# Fitting a nanobody to a bacterial ferredoxin

This site on a bacterial ferredoxin posed a mixed chemical problem: acidic side chains, exposed backbone and hydrophobic patches lay close together, and a nanobody had to accommodate them all. Every structure here, and every gain or loss in binding, was a computational estimate rather than a measurement.

Target sequence: MTYVILGSCVLDTACLDACPVDCIRPRPGDPDFQVAEMLYIDPASCVNCNACREACPIDAIQSERSLPGDMHAYPAINAGYFDHVHE

Starting nanobody: QVKLEESGGGSVQAGGSLRLSCAASGHTYDIAMMGWFRQVPGKEREGVARINSIRGTTWYADSVRDRFTISQDNAKNTVYLQMNSLKLEDTAIYYCTLKLIDRRRPYGFATVWGQGTQVTVSS

Modelled complex:
């Protein structure tokens, strides 16, 4: 299980600075950032350190195991952003 | 329900300025982010500017950086886009958007879009 970013994300980017393995995208300089609705955590790289959750100012990042039922789509949403990267 | 009322669009000559306003009304007590997108008909919409209402930090697309300024008036639930040094390429429909936190559910949120306002820049 990893951490996931939820749709309440406001693209604050504090989590990008906090992640020790740099597994959060898009970055402000990436083309996707201007149209992104949230940021995404790559579950293949996440080391479960909680740093991103602690950094988020609106509590938009949670452990996958702590998600309420209506948020269970978000693990797949986060992972799906990176589909082409893991080929 | 939250409604967005956009104003300030119109026609202007290149090099001119316009100020867009977007006022939110209704159930607006937990606004977390406000922003502007634009779209030229037949093309993909693109982000223009965003302001994080939690920390007040801003983001701008590279094409508008140093020419456009986003600001907010939290007492009026209003976001502004000051557009200076306008260019022909800035002609588009400009959409206001906001993200609300819905405290009735854990991690709940909603996104609201305005109907858009036309900005036309001529030479």
């Amino acid at each position: 299980m990893t951490y996931v970013i939820l749709g309440s994300c406001v693209l604050d980017t504090a989590c990008l600075d906090a992640c020790p393995v740099d597994c959060i995208r898009p970055r402000p300089g990436d083309p996707d950032f201007q149209v992104a609705e949230m940021l995404y955590i790559d579950p293949a790289s996440c080391v479960n350190c909680n740093a991103c959750r602690e950094a988020c100012p609106i509590d938009a990042i949670q452990s996958e195991r702590s998600l309420p039922g209506d948020m269970h789509a978000y693990p797949a949403i986060n992972a799906g952003y990176f589909d082409h990267v893991h080929e | 329900q939250v409604k967005l009322e956009e104003s300030g669009g119109g026609s202007v000559q290149a090099g001119g300025s316009l100020r867009l306003s977007c006022a939110a009304s209704g159930h607006t007590y937990d606004i977390a982010m406000m922003g502007w997108f634009r779209q030229v008909p037949g093309k993909e919409r693109e982000g223009v500017a965003r302001i994080n209402s939690i920390r007040g930090t801003t983001w701008y697309a590279d094409s508008v950086r140093d020419r456009f300024t986003i600001s907010q008036d939290n007492a009026k639930n209003t976001v502004y886009l000051q557009m200076n040094s306008l260019k022909l390429e800035d002609t588009a429909i400009y959409y206001c958007t906001l993200k609300l936190i819905d405290r009735r559910r854990p991690y709940g949120f909603a996104t609201v879009w305005g109907q858009g306002t036309q900005v036309t820049v001529s030479s």

Numbering runs sequentially along each chain, not by an antibody scheme. All replacements were in the binder, and each variant was compared with its parent, the best design up to that point.

## The edges of the interface

With T58P, L100G, R104E and A110L, predicted binding improved, and this variant became the parent. None of these positions steadily touched the target before or after. Elsewhere, binder Phe37, Glu44 and Arg50 gained packing on target Glu37, Val35 and Leu11, respectively, while Arg50 lost a hydrogen bond to the target's Phe33 backbone. Altered loop shape may have helped, but no single replacement could be credited.

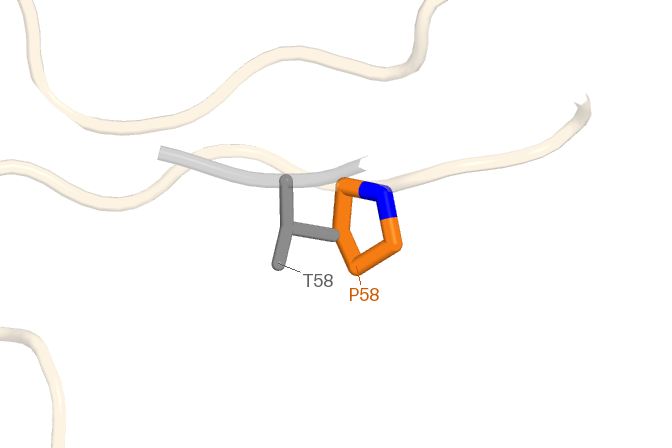
T58P, with no target residue near enough to draw; in all close-ups the old side chain is gray, the new one orange and target residues blue. Each close-up shows one of several predicted models, with close polar atoms joined by dashes; only those that persist from model to model count as bonds in the text.

Against the parent, the A32P variant lost on predicted affinity. In CDR1, proline packed on target Val10, which alanine had only grazed, and a few contacts appeared elsewhere. However, the packing just gained by binder Phe37, Glu44 and Arg50 disappeared, suggesting that the rigid ring shifted how the nanobody sat.

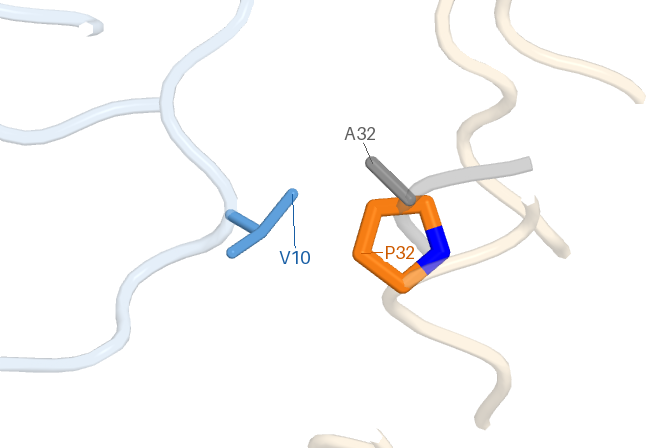
A32P beside target Val10.

## The aromatic contacts of CDR2 and CDR3

With R50I, W59N, Y107F and F109S, the modelled association deteriorated sharply, leaving no reliable pose. In the parent's CDR2, Arg50 had rested on target Leu11, and Trp59 on target Phe33 and Gln34. In CDR3, Tyr107 had covered target Leu6, Gln62 and Pro68, and Phe109 target Gly7, Ser8, Met71 and Tyr74. Losing two large rings was a plausible cause, though not an isolated one.

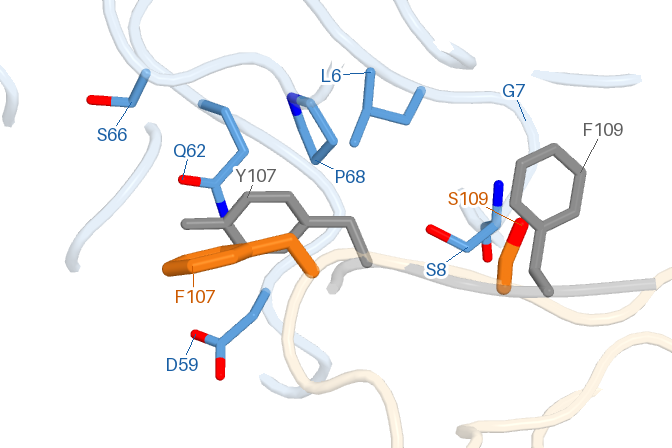
Y107F and F109S with target Leu6, Gly7, Ser8, Gln62 and Pro68.

With R50K, I54P, Y107K and F109L, predicted binding weakened greatly, again without a dependable pose. Binder Ile54 had packed on target Pro57 and Ile58. Proline may have distorted CDR2, while lysine at 107 brought charge to a largely hydrophobic patch, but these effects could not be separated.

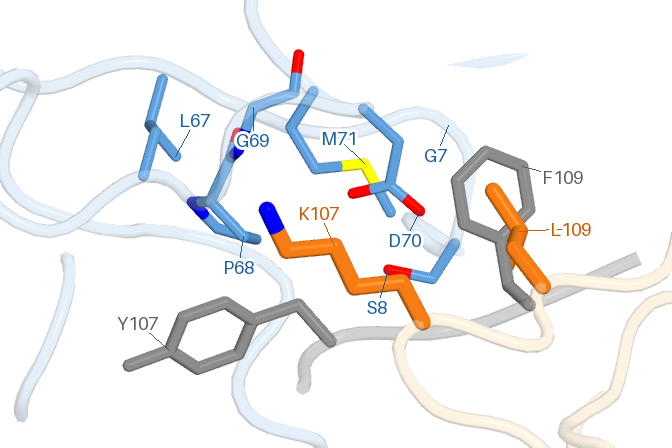
Y107K and F109L laid onto the parent's pose, near target Gly7, Ser8, Pro68 and Met71.

The P106L and F109A variant lost to the parent on computed affinity. Leucine gave up proline's marginal contact with target Pro68. Alanine only brushed target Gly7 and Ser8 and no longer reached target Met71 or Tyr74, and binder Gly47 lost its backbone hydrogen bond to target Gln34. The missing ring seemed the likelier cause.

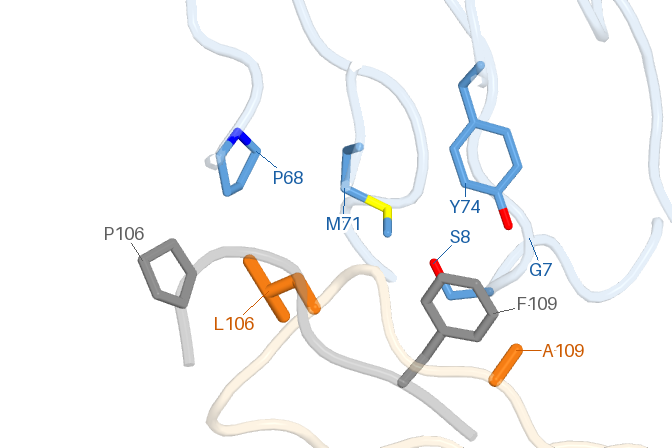
F109A and P106L with target Gly7, Ser8, Pro68, Met71 and Tyr74.

With Y107D alone, the modelled association deteriorated. Tyrosine had packed on target Leu6, Gln62 and Pro68 and hydrogen-bonded to that glutamine, whereas aspartate just skimmed target Met71. A short, negative side chain probably suited neither this greasy patch nor the acidic protein around it.

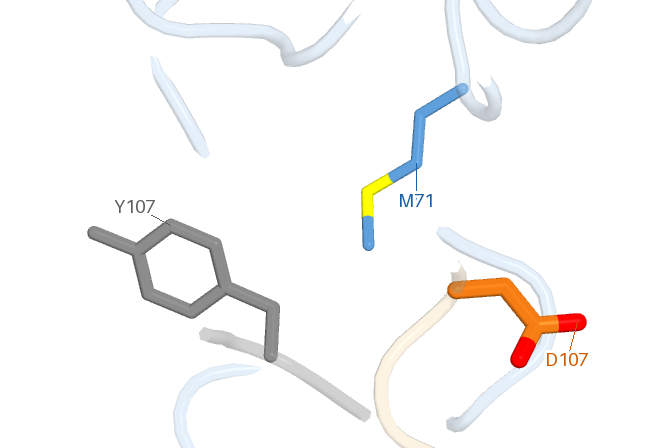
Y107D near target Met71, with the parent laid onto the variant's pose.

With T28I and G108Y, predicted binding improved, and both were carried forward. Neither new side chain held a steady target contact. However, binder Tyr107 now reached target Leu67 and hydrogen-bonded to the target's Ser66 backbone, and binder Ile101 met target Ile58, although Ile54 left target Pro57. Replacing a flexible glycine may have steadied CDR3, but a contribution from T28I could not be excluded.

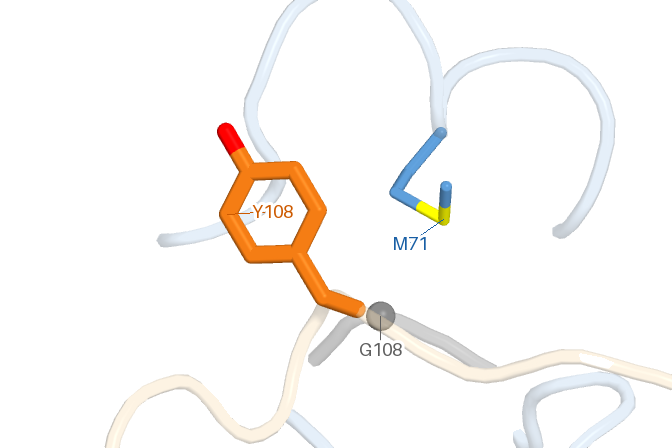
G108Y beside target Met71.

## The Gly7–Val10 loop and the neighboring hydrophobic patch

Against this parent, the I54S, K99M, Y107D and F109S variant lost heavily on predicted affinity and had no trustworthy pose. Binder Lys99 in CDR3 had hydrogen-bonded to the backbone of target Gly7, Cys9 and Glu37, which methionine's side chain could not do. The other replacements stripped hydrophobic bulk from three contact positions, so the blame was probably shared.

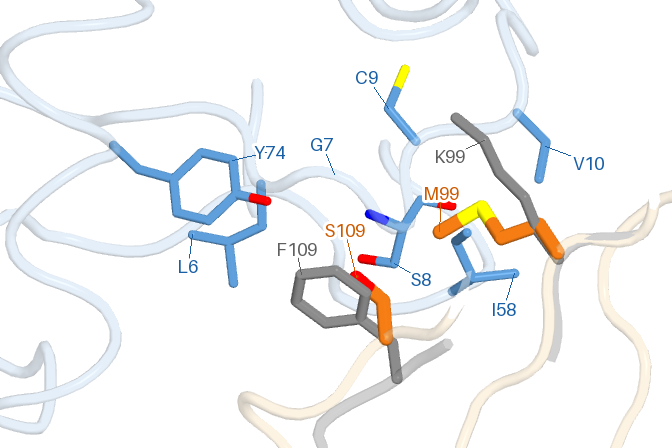
K99M and F109S laid onto the parent's pose, near target Leu6 through Val10 and Tyr74.

With R50K and K99N, the modelled association deteriorated severely, and no convincing pose emerged. Asparagine can donate hydrogen bonds, but it is shorter than lysine and uncharged, so it may have served those backbone carbonyls poorly. Binder Arg50, which had packed on target Leu11, changed too, leaving the cause ambiguous.

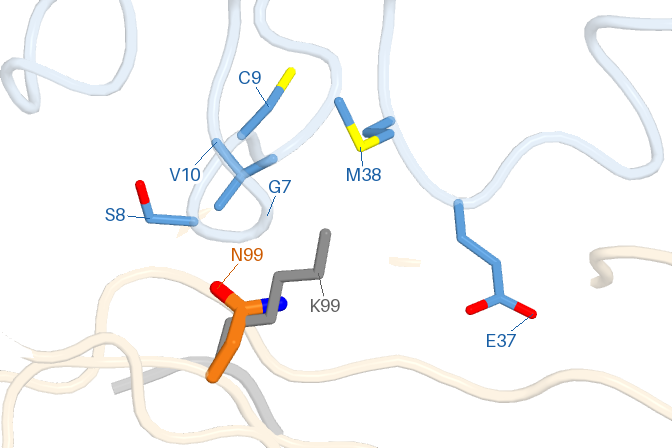
K99N laid onto the parent's pose, near target Gly7, Cys9, Val10 and Glu37.

With Y107F, predicted binding improved, giving a new parent. Phenylalanine kept the packing on target Leu6, Gln62, Leu67, Pro68 and Met71 while giving up tyrosine's hydrogen bonds to target Ser66. Those bonds perhaps failed to repay the cost of taking the hydroxyl out of water. Evidently this replacement could help, despite appearing earlier in a poor combination.

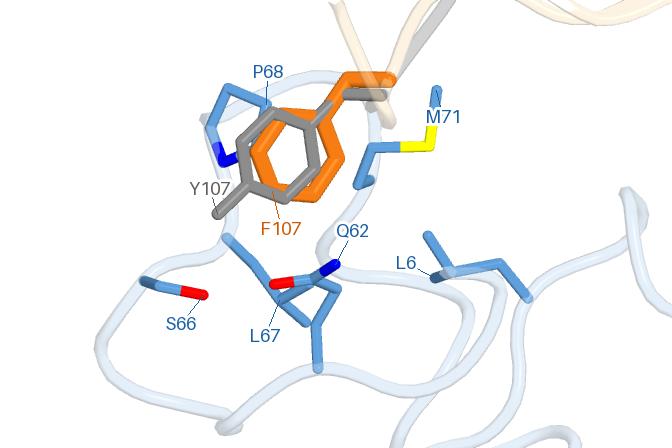
Y107F among target Leu6, Gln62, Ser66, Leu67, Pro68 and Met71.

The R50F and F109Q variant fell far behind the parent on computed affinity and could not be placed with confidence. Binder Phe109 had covered target Leu6, Gly7, Ser8, Met71 and Tyr74, a surface probably ill suited to a flexible amide. R50F also removed a positive charge facing an acidic target, and either change could have mattered.

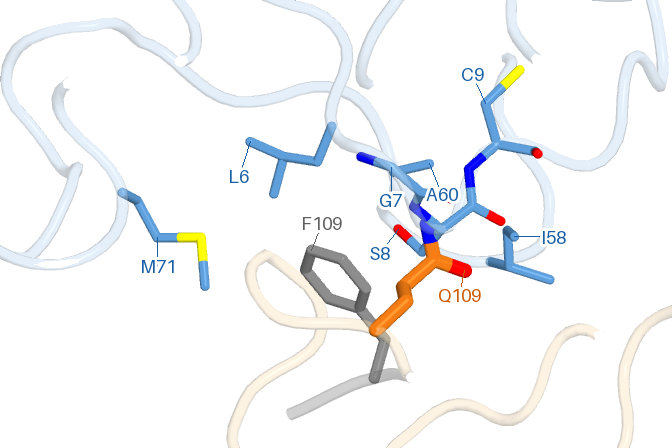
F109Q laid onto the parent's pose, near target Leu6, Gly7, Ser8 and Met71.

With K99R, the modelled association deteriorated. Arginine kept the hydrogen bonds to the target's Gly7, Cys9 and Glu37 backbone and the packing on target Val10, even adding packing on target Gly7 and Ser8. The contacts did not explain the loss; possibly a compact ammonium group fitted among the carbonyls better than a broad guanidinium.

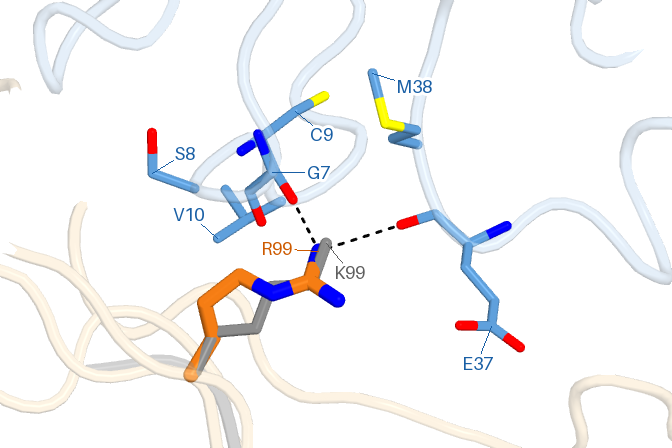
K99R with target Gly7, Ser8, Cys9, Val10 and Glu37.

## Around target Asp12

With R55Y, predicted binding weakened. Arginine in CDR2 had formed a salt bridge with target Asp12, whereas tyrosine packed on target Pro57 instead. Binder Asn52 also lost its hydrogen bond to that aspartate, so the ring apparently did not compensate for leaving the carboxylate without its partners.

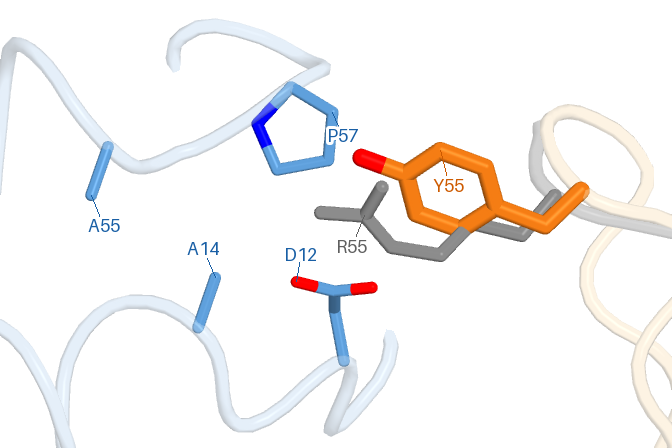
R55Y near target Asp12 and Pro57.

## CDR3 against the Gln62–Met71 surface

Against the parent, the G100N, E104R, F107I and Y108G variant lost badly on predicted affinity. Isoleucine retained target Gln62 and Pro68 but missed target Leu6, Leu67 and Met71, and binder Ile101 left target Ile58. The other three positions had no steady contacts before or after, so any effect of theirs was presumably indirect.

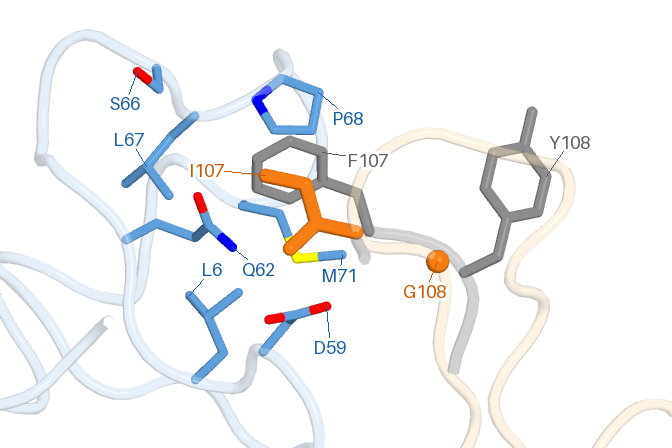
F107I and Y108G with target Leu6, Gln62, Leu67, Pro68 and Met71.

With I54W, K99R, F107L and F109L, the modelled association deteriorated greatly and the pose changed. Binder Trp54 occupied the patch around target Leu6, Gln62, Pro68 and Met71 that Phe107 had held. Binder Leu107 made only glancing contacts elsewhere, and Leu109 lay on target Met38 and Tyr74. Arg99 kept the backbone hydrogen bonds, which evidently could not hold the original orientation alone.

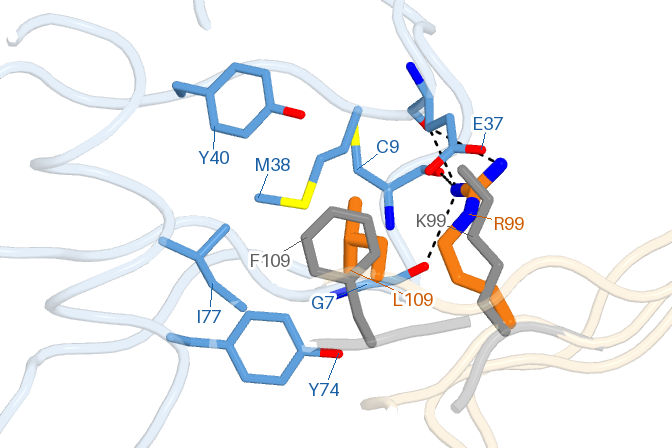
K99R and F109L near target Gly7, Cys9, Glu37, Met38 and Tyr74, with the parent laid onto the variant's pose.

With K99R and F107Y, predicted binding weakened markedly. Arginine preserved lysine's backbone hydrogen bonds, while tyrosine regained those to target Ser66 but lost contact with target Leu6. Each residue had already been the less favored choice in a single comparison, and their costs appeared to accumulate.

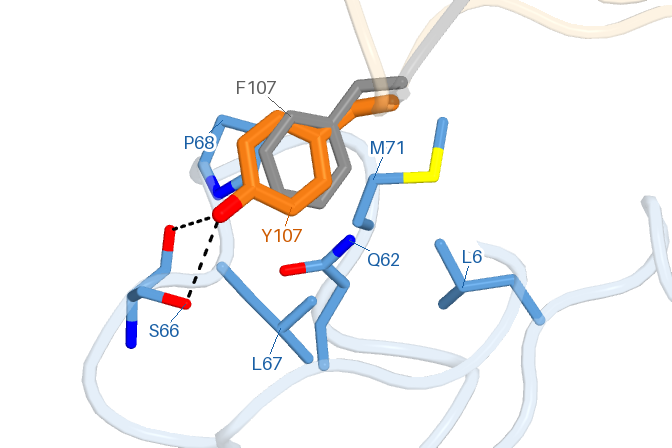
F107Y among target Leu6, Gln62, Ser66, Leu67, Pro68 and Met71.

The I54L and F107S variant trailed the parent by a wide margin on computed affinity. Leucine kept target Ile58 and added target Pro57, but serine retained only target Pro68 from phenylalanine's broad footprint. Uncovering that patch was the more likely cause.

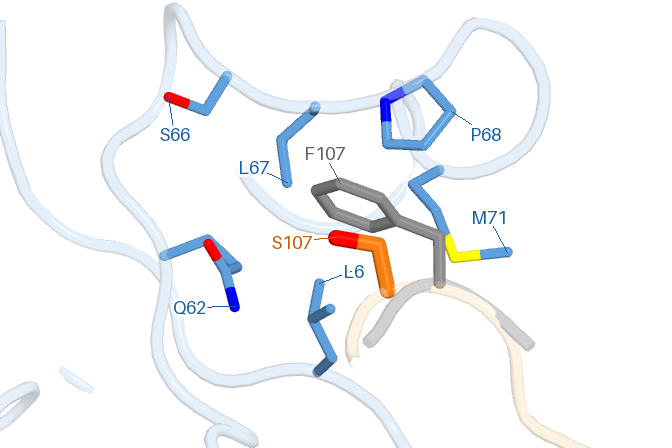
F107S with target Leu6, Gln62, Leu67, Pro68 and Met71.

With F107I alone, the modelled association deteriorated. Isoleucine still packed on target Leu6, Gln62, Leu67 and Pro68 but missed target Met71, while binder Lys99 traded packing on target Val10 for Ser8. Hydrophobicity alone seemed insufficient without the ring's reach and flat shape.

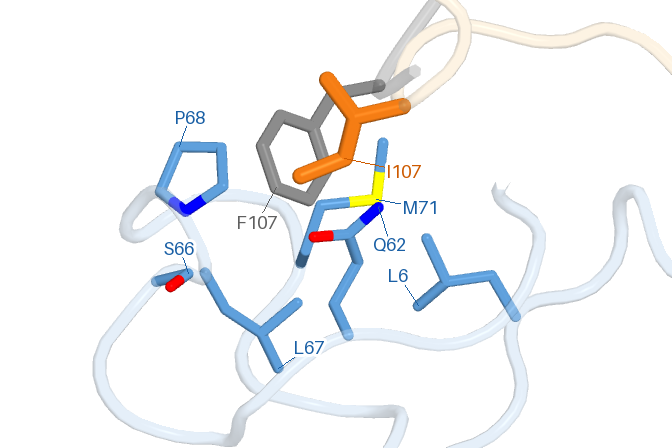
F107I among target Leu6, Gln62, Leu67, Pro68 and Met71.

## What this surface asked of a binder

The best design carried T28I, T58P, L100G, R104E, Y107F, G108Y and A110L. It had a confidently modelled interface and was predicted to bind far better than the starting nanobody.

Final nanobody: QVKLEESGGGSVQAGGSLRLSCAASGHIYDIAMMGWFRQVPGKEREGVARINSIRGTPWYADSVRDRFTISQDNAKNTVYLQMNSLKLEDTAIYYCTLKGIDRERPFYFLTVWGQGTQVTVSS

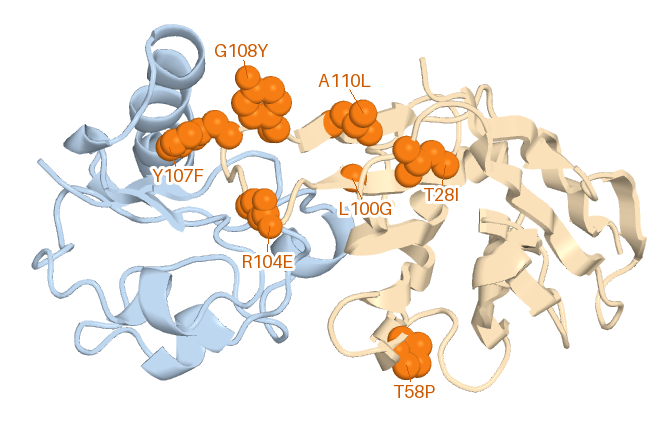
The final complex, with the target pale blue, the binder pale orange and side chains that differ from the start as orange spheres.

The predictions favored phenylalanine at binder position 107, spanning target Leu6, Gln62, Leu67, Pro68 and Met71, over tyrosine, isoleucine or aspartate. They preferred lysine to arginine at 99, against the target's Gly7, Cys9 and Glu37 backbone, and arginine to tyrosine at 55, opposite target Asp12.

They also favored keeping Phe109 over target Gly7, Ser8, Met71 and Tyr74, although it was never replaced alone. The same caveat applied to binder Arg50 on target Leu11, Ile54 on target Ile58, and Trp59 on target Phe33 and Gln34.

Positions without steady contacts offered room for predicted gains, possibly through loop shape. The changes to avoid, by these predictions, were proline at 32, small or charged side chains in place of the contacting CDR3 rings, and loss of the charge paired with target Asp12.